The binder covered a surface where a long helix runs beside an exposed strand, with short loops at the rim. That surface belongs to a bacterial D,D-heptose 1,7-bisphosphate phosphatase, whose sequence was: MIQKPKPAAFLDRDGILNHDHGYVHRHEDIVWVDGAKDAVRLLVETGHRIFVVTNQAGIARGLYDEAQLRALHAWMGAEIAAAGGRIDAFYHCPHHPDAGESPYTRECQCRKPAPGMLRAAIAAYPIDTARSFLVGDRETDIQAARAAGVRGHLFAGGDLHAFVARILARNASGAACQSPARG

The binder was a nanobody, numbered sequentially along its chain, and it started as: EVQLLESGGGEVQPGGSLRLSCAASGSVSSSDVASWYRQAPGKQREWVSTITDGGVAAYAESVKGRFTISRDNAKNTLYLQMSSLRAEDTAVYYCARFPTRGYILSIADPYWGQGTLVTVKP

Predicted complex (target, then binder):
């Protein structure tokens, strides 16, 4: 039987799941945003696919590598799972156009505000895009969502669980917007 | 189809050592992230250690300094060297592989082994 499309939640990492204190790449340095694990659990309980979509220019700048990032993301997935959540996949962009002589220095379609990471998830999973949304803390996140046809929500801090609960309450009332995301 | 088979479990005295192995067969990628988890009776499965294809390893705080994860990509085999074992390390140990493709790490549908029991005598 073909799986029914599900709404997806696209989450930034730095500033959304964990506090952003600069080039966070080791699990020892993760400080979870208040309510982050509970927010992911709520998204699972309400039938969402959950994807992390993150710019990781530290790789282009030579501060850490792909293997270190994958180890961190596997750890984060395990911590979220222990709290009753689930991340379907982590998507990252290792590029930056201005990182000097790095092999990752280039223009690309995956670095937000380009929509490539969101589009890759939408192509790989049965996703109901009209009921999907992104949560990010920067305008580039909202721009990437808009370019992918996904509604964006700008998180300014506080408790992520409460923020996500408000998004879900709005969507359940039928107030969801079918237009491109707005900041 | 990917199959994972753990071995090396058994009984051991406190302070002892064991080496767990996890052999993978089928269509596995050398770029997969590989992990060990454990589950004690009546408890949720907990993460123990992870290693990437580049050899970058991470450990749960409870095992850091006592356990070493390694992998042999040519043999598609994951290892966990356990030393200074304690009663609280008693659990069924599971290996897992998380598919990686390009800049994508897939978490939702890992391949799991069936587990191998480690018993540290009181």
């Amino acid at each position: 039987m073909i799986q029914k499309p599900k709404p997806a939640a696209f989450l930034d990492r730095d500033g959304i799941l964990n506090h952003d204190h600069g080039y966070v790449h080791r699990h020892e340095d993760i400080v979870w945003v208040d309510g982050a694990k509970d927010a992911v659990r709520l998204l699972v309980e309400t039938g969402h696919r959950i994807f992390v979509v993150t710019n990781q220019a530290g790789i282009a700048r030579g501060l850490y590598d792909e293997a270190q990032l994958r180890a961190l993301h596997a750890w984060m997935g395990a911590e979220i799972a222990a709290a009753g959540g689930r991340i379907d996949a982590f998507y990252h962009c290792p590029h930056h156009p201005d990182a000097g002589e790095s092999p990752y220095t280039r223009e690309c379609q995956c670095r937000k505000p380009a929509p490539g990471m969101l589009r890759a998830a939408i192509a790989a999973y049965p996703i109901d895009t009209a009921r999907s949304f992104l949560v990010g803390d920067r305008e580039t996140d909202i721009q990437a969502a808009r370019a992918a046809g996904v509604r964006g929500h700008l998180f300014a801090g506080g408790d992520l669980h409460a923020f996500v609960a408000r998004i879900l309450a709005r969507n359940a009332s039928g107030a969801a917007c079918q237009s491109p995301a707005r900041g | 189809e990917v199959q994972l088979l753990e071995s090396g479990g058994g009984e051991v005295q406190p302070g002892g050592s064991l080496r767990l192995s996890c052999a993978a067969s089928g269509s596995v990628s050398s770029s997969d992230v590989a992990s060990w988890y454990r589950q004690a009776p009546g408890k949720q499965r907990e993460w123990v250690s992870t290693i990437t294809d580049g050899g970058v390893a991470a450990y749960a705080e409870s095992v850091k300094g006592r356990f070493t994860i390694s992998r042999d990509n040519a043999k598609n085999t994951l290892y966990l060297q356990m030393s200074s074992l304690r009663a609280e390390d008693t659990a069924v140990y599971y290996c897992a592989r998380f598919p990686t493709r390009g800049y994508i790490l897939s978490i939702a549908d890992p391949y799991w082994g069936q587990g191998t029991l480690v018993t540290v005598k009181p």

Every structure and effect on binding described here was computed, not measured.

Step 1 combined D53->G in CDR2 with L105->D in CDR3. D53 had formed a salt bridge with target R70, while L105 lay against target H73 and A74 and shared a backbone hydrogen bond with F90. The predicted effect was strongly negative, and the starting design stayed. The variant could not be placed reliably on the target. Burying a carboxylate where leucine had sat was a plausible cost, though the glycine may have contributed.

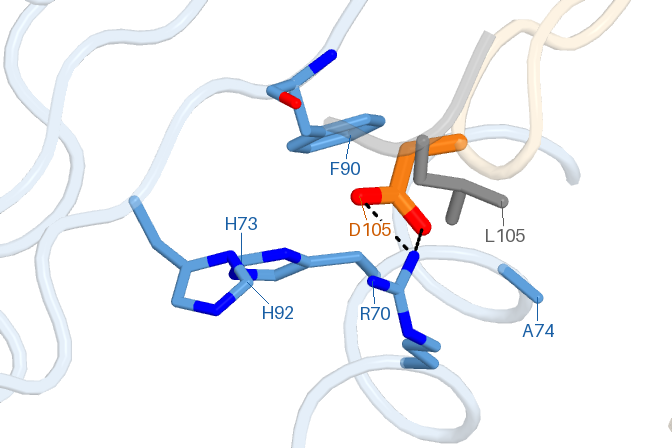
L105->D near target H73, A74 and F90, with the old side chain gray, the new one orange and target residues blue. Dashes in these pictures mark polar contacts in a single prediction; the text counts only contacts that most of the models share.

Step 2 made T100->V in CDR3, where the threonine had rested on target R70. The predicted effect was large and positive, making this the running best. Valine touched the same arginine. Since it swaps a hydroxyl for a methyl with little change in shape, it probably made a better partner for the arginine's aliphatic stem.

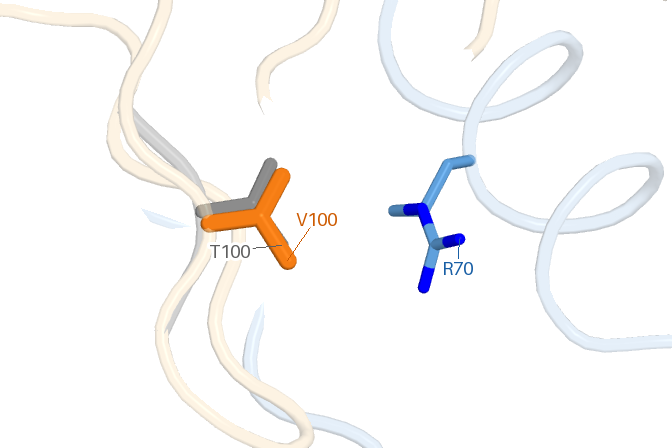
T100->V beside target R70.

Step 3 paired A58->I in CDR2 with I104->V in CDR3. A58 had only grazed target H27 and W75, and I104 lay on target Y91. The predicted effect was strongly positive, and both mutations were carried forward. I58 fitted against target H27, A71 and W75, V104 kept the Y91 contact, and binder I107 gained target I87. Filling the space beside the tryptophan seemed the likelier source of the gain, although this step did not separate the two mutations.

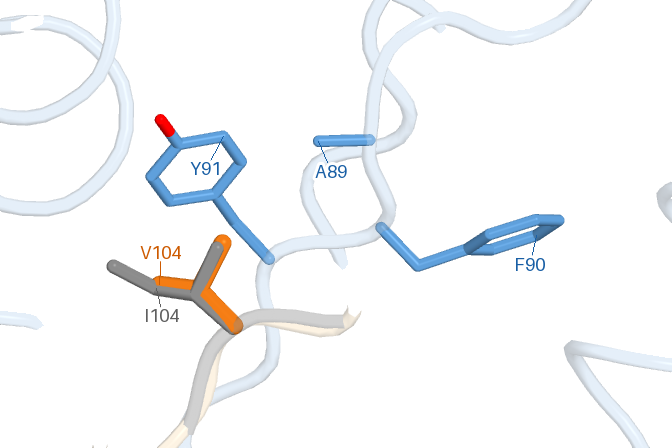
I104->V with target A89, F90 and Y91.

Step 4 introduced V56->F and V104->F. V56 had touched target A67, Q68 and A71, and V104 target Y91. The predicted effect was about neutral, so both valines stayed. F56 kept the same partners and F104 added target A89 and Y125. Other contacts formed nearby, but binder T52 lost target R70 and A71, and binder D53 its salt bridge, so gains and losses may have cancelled.

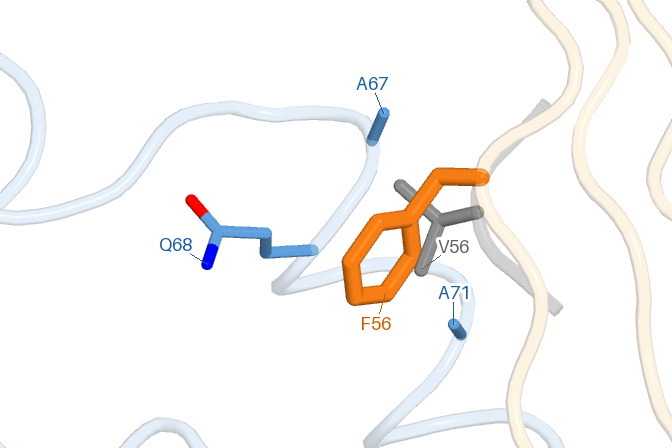
V56->F with target A67, Q68 and A71.

Step 5 was Y103->F in CDR3. The tyrosine had nestled among target E66, H92, P94 and H95, hydrogen bonding to H92 through its backbone and to H95 through its hydroxyl. Predicted binding was essentially unchanged, and the running best kept tyrosine. Phenylalanine preserved everything except the bond to H95, which suggested that the hydroxyl added little.

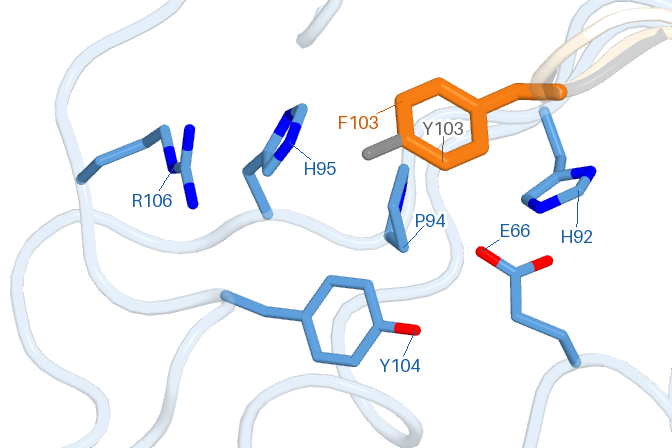
Y103->F among target E66, H92, P94 and H95.

Step 6 joined G54->K to L105->I. G54, in CDR2, had scarcely reached target A67, and L105 still sat on target H73 and A74. The predicted effect was positive, and both mutations entered the running best. K54 leaned on A67, while I105 shifted its packing to target F90 and kept the backbone bond there. Binder Q44 and A108 gained hydrogen bonds to the backbones of target A82 and I87, respectively, though the losses included the salt bridge from binder D53. The pair may have seated the nanobody better, but neither mutation could be credited alone.

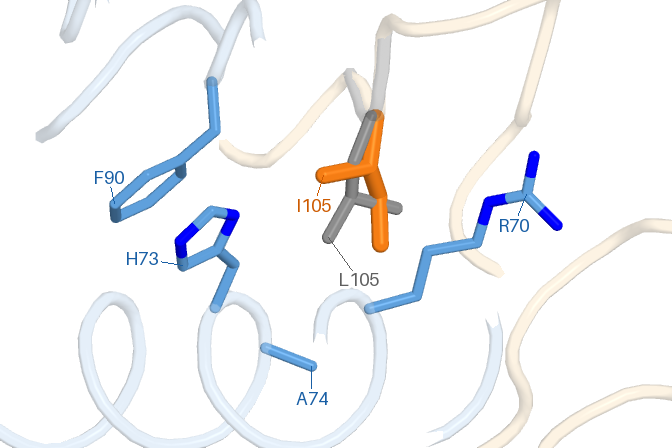
L105->I with target R70, H73, A74 and F90.

Step 7 made Y103->N and V104->Y. Y103 had occupied its site around target H92, P94 and H95, with V104 next door on target Y91. The predicted effect was large and negative, and neither was kept. N103 still hydrogen bonded to H92 but lost target E66, P94 and H95, while the new tyrosine touched target A89 and Y91. An aromatic at 104 had been tolerated in step 4, so the missing ring at 103 was the likelier cause.

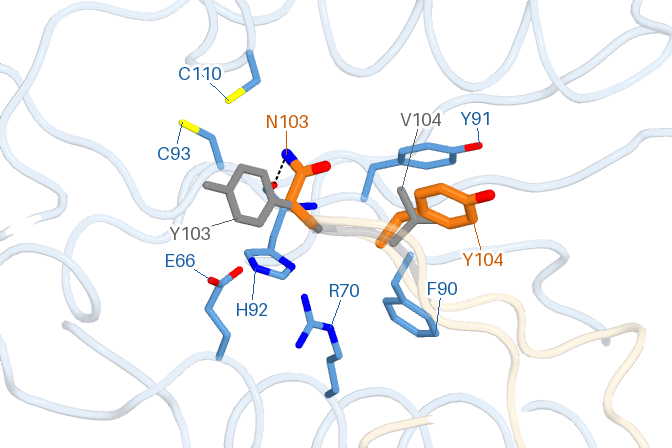
Y103->N and V104->Y near target E66, Y91 and H92.

Step 8 tried T52->N and I107->R. T52, in CDR2, had lain against target A67 and A71, and I107, in CDR3, touched target F90 while pairing its backbone with D88. A strongly negative predicted effect left the running best in place. No trustworthy model of the complex emerged, so contacts could not explain it, though a long charged side chain would seem ill suited to the nonpolar spot beside F90.

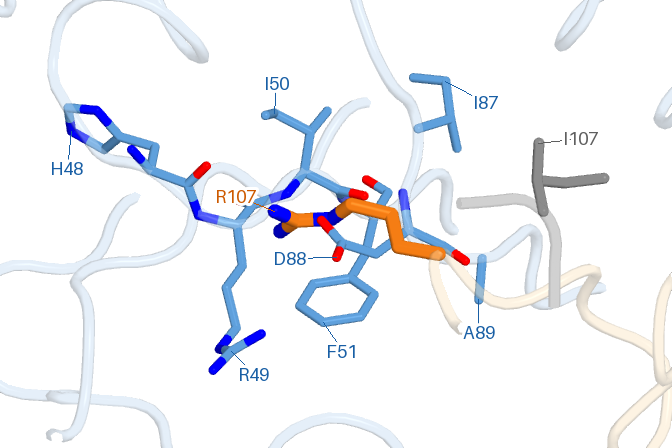
I107->R, overlaid on the earlier design's pose, near target I87, D88 and A89.

Step 9 combined Y103->T with I107->Y, replacing the ring by target P94 and H95 and the isoleucine on target F90. The predicted effect was negative by a wide margin, and both were dropped. T103 only brushed target H92, its backbone bonds gone, and binder V100 and G102 lost hold of target R70. Y107 kept its partners and added hydrogen bonds to the backbone of target H73 and A74, so the damage probably centred on position 103.

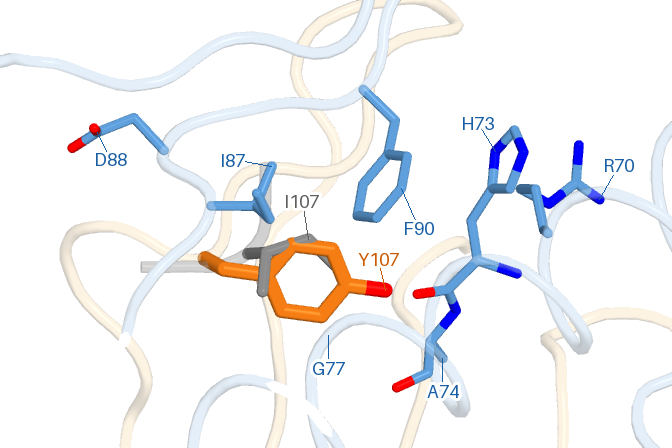
I107->Y with target H73, A74, D88 and F90.

Step 10 made S106->P and A108->V in CDR3. S106 had skimmed target D88, A89 and Y125, while A108 touched target R86 and D88 and made backbone bonds with I87 and D88. The predicted effect was strongly negative, and the running best stood. V108 lost the bond to I87, and binder Q44 its bond to target A82. Proline's constrained backbone or valine's extra bulk may have disturbed the pairing with the target.

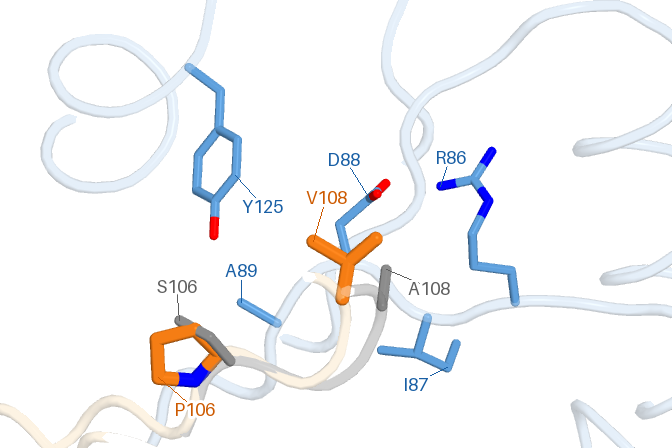
S106->P and A108->V with target R86, I87, D88 and Y125.

Step 11 introduced I58->S and G102->E. I58 had spanned target H27, A71 and W75, and the backbone of G102, in CDR3, hydrogen bonded to target R70. The pair had a large negative predicted effect and was discarded. S58 hardly reached H27, and E102 made only glancing contact with R70, with no salt bridge despite its charge. Both the lost packing and the lost hydrogen bond could have mattered.

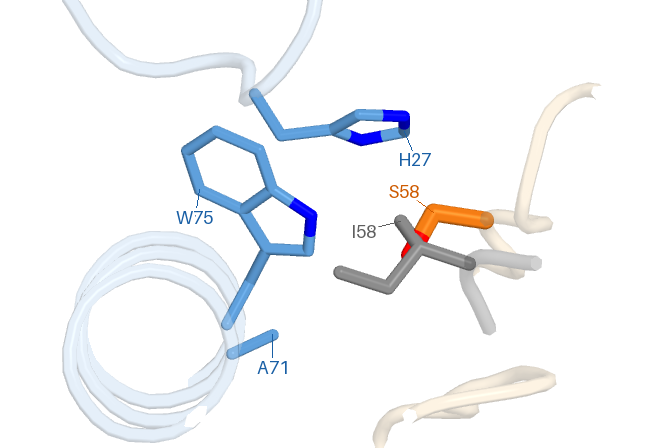
I58->S with target H27, A71 and W75.

Step 12 paired T52->D with I58->Y. T52 had touched target A67 and A71, and I58 target H27, A71 and W75. The predicted effect was negative, so neither went forward. D52 retained only A67 and Y58 only A71. Salt bridges appeared from binder D53 to target R70 and from binder K54 to target D65, but apparently did not make up for the packing lost along the helix.

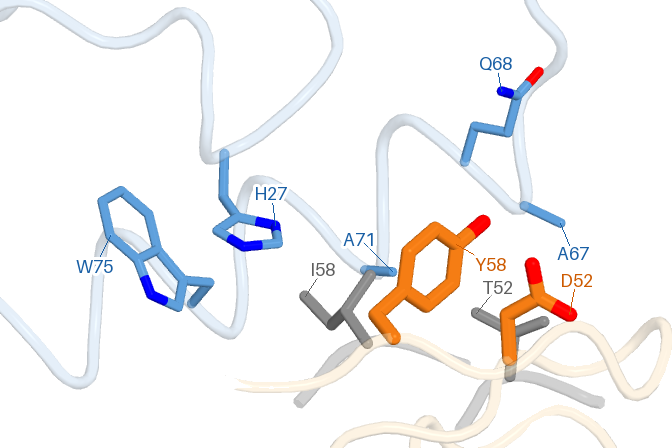
T52->D and I58->Y near target H27, A67, A71 and W75.

Step 13 made I58->V alone, taking one carbon from the side chain that met target H27, A71 and W75. The predicted effect was negative, and isoleucine stayed. Valine reached only H27, and binder Q44 lost its bond to target A82. With position 58 isolated, the result suggested that isoleucine's reach to A71 and W75 mattered.

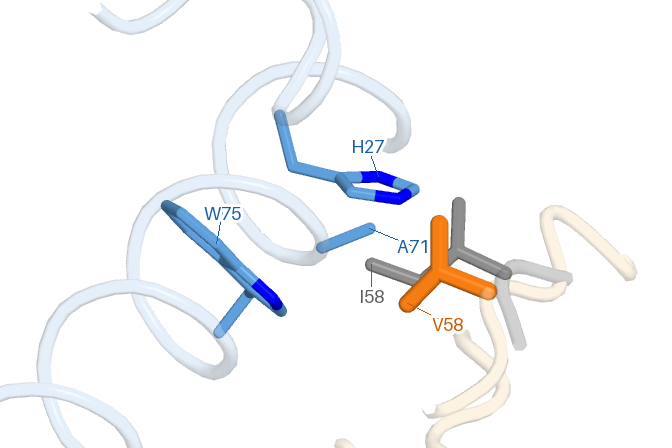
I58->V with target H27, A71 and W75.

Step 14 tried D53->E and S106->V. By now D53 had only marginal contact with target R70, as did S106 with target D88, A89 and Y125. The predicted effect was roughly neutral, leaving the running best unchanged. E53 formed a salt bridge with R70, while V106 remained peripheral. An exposed ion pair may gain little over the same charges in water.

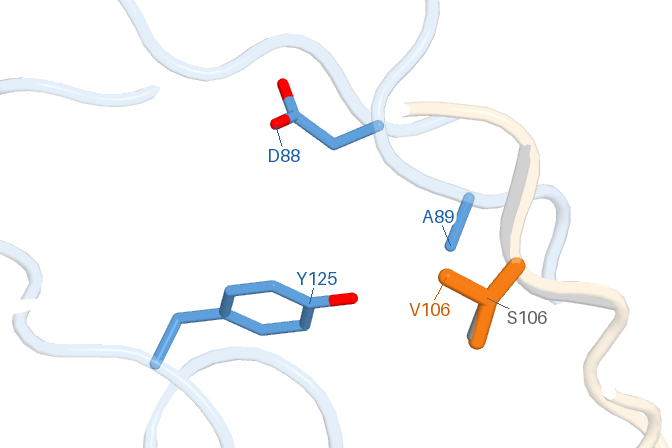
S106->V near target D88, A89 and Y125.

Step 15 combined V33->D in CDR1 with A108->F. V33 had rested on target R70, and A108 lay close along target R86, I87 and D88. The predicted effect was strongly negative, and both were set aside. The binding mode was too uncertain to read contacts from. Aspartate may have been a poor substitute for nonpolar packing, even beside an arginine, or phenylalanine may have been too large.

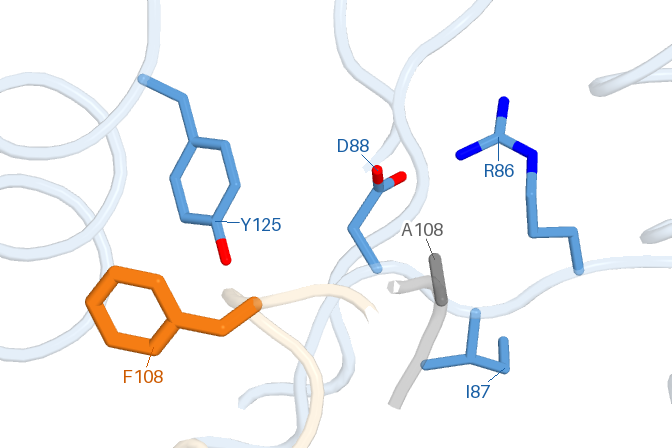
A108->F, overlaid on the earlier design's pose, near target R86, I87, D88 and Y125.

Step 16 put I58->V together with S106->N. I58 had bridged target H27, A71 and W75, while S106 made only light contact around target Y125. The predicted effect was negative, and neither was adopted. Valine again held only H27, and N106 gained a hydrogen bond to Y125. The outcome resembled that of valine alone, so the new bond seemed to offer little compensation.

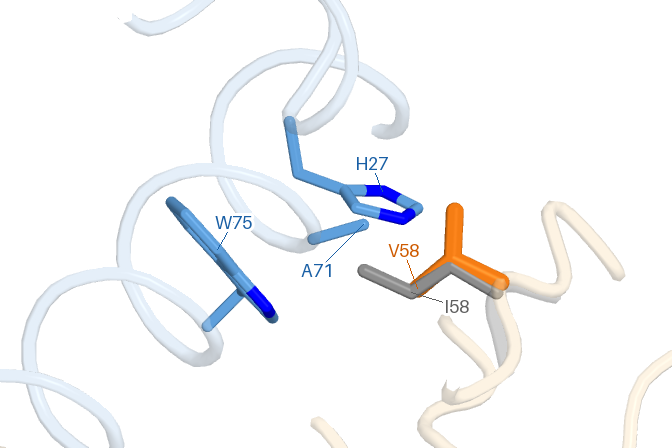
I58->V beside target H27, A71 and W75.

Step 17 made V33->D and Y103->K, replacing the valine on target R70 and the ring among target E66, H92, P94 and H95. The predicted effect was large and negative, and the running best held. With no dependable placement of the nanobody, contacts gave no explanation. Both V33->D and loss of the ring at 103 had accompanied large drops before, so either could have been responsible.

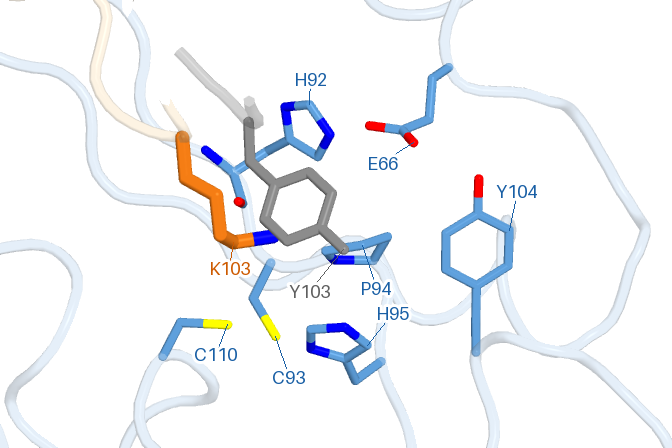
Y103->K, overlaid on the earlier design's pose, near target E66, H92, P94 and H95.

The best design overall came from step 6 and carried G54->K, A58->I, T100->V, I104->V and L105->I. Its predicted binding was far better than that of the start, and its interface was modelled with confidence. Its sequence was: EVQLLESGGGEVQPGGSLRLSCAASGSVSSSDVASWYRQAPGKQREWVSTITDKGVAIYAESVKGRFTISRDNAKNTLYLQMSSLRAEDTAVYYCARFPVRGYVISIADPYWGQGTLVTVKP

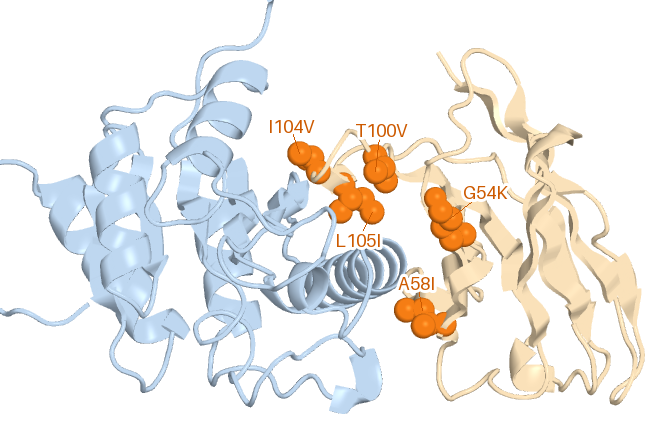
The whole final complex, with the target pale blue, the binder pale orange and side chains that differ from the start as orange spheres.

Taken together, the predictions favored a binder that paired its CDR3 backbone with the target from I87 to H92, through binder positions 103, 105, 107 and 108. They favored an aromatic ring at 103, either tyrosine or phenylalanine, against target P94 and H95. The best design also had isoleucines at 105 and 107 on target F90 and a small alanine at 108, although these positions were only ever changed alongside others. On the helix, the clearest preferences were valine at binder 100 against target R70 and isoleucine at binder 58 reaching target A71 and W75, with framework residues Y37 and W47 of the binder covering target A78 nearby.

The predictions gave no evident reward for larger rings at binder 56 and 104, a salt bridge from 53 or an extra hydrogen bond from 106. They disfavored shortening binder 58 and, on the evidence of paired mutations, placing tyrosine there, removing the ring at 103, putting charges at 33, 102, 105 or 107, replacing the threonine at 52 with asparagine or aspartate, and introducing proline at 106 or bulk at 108.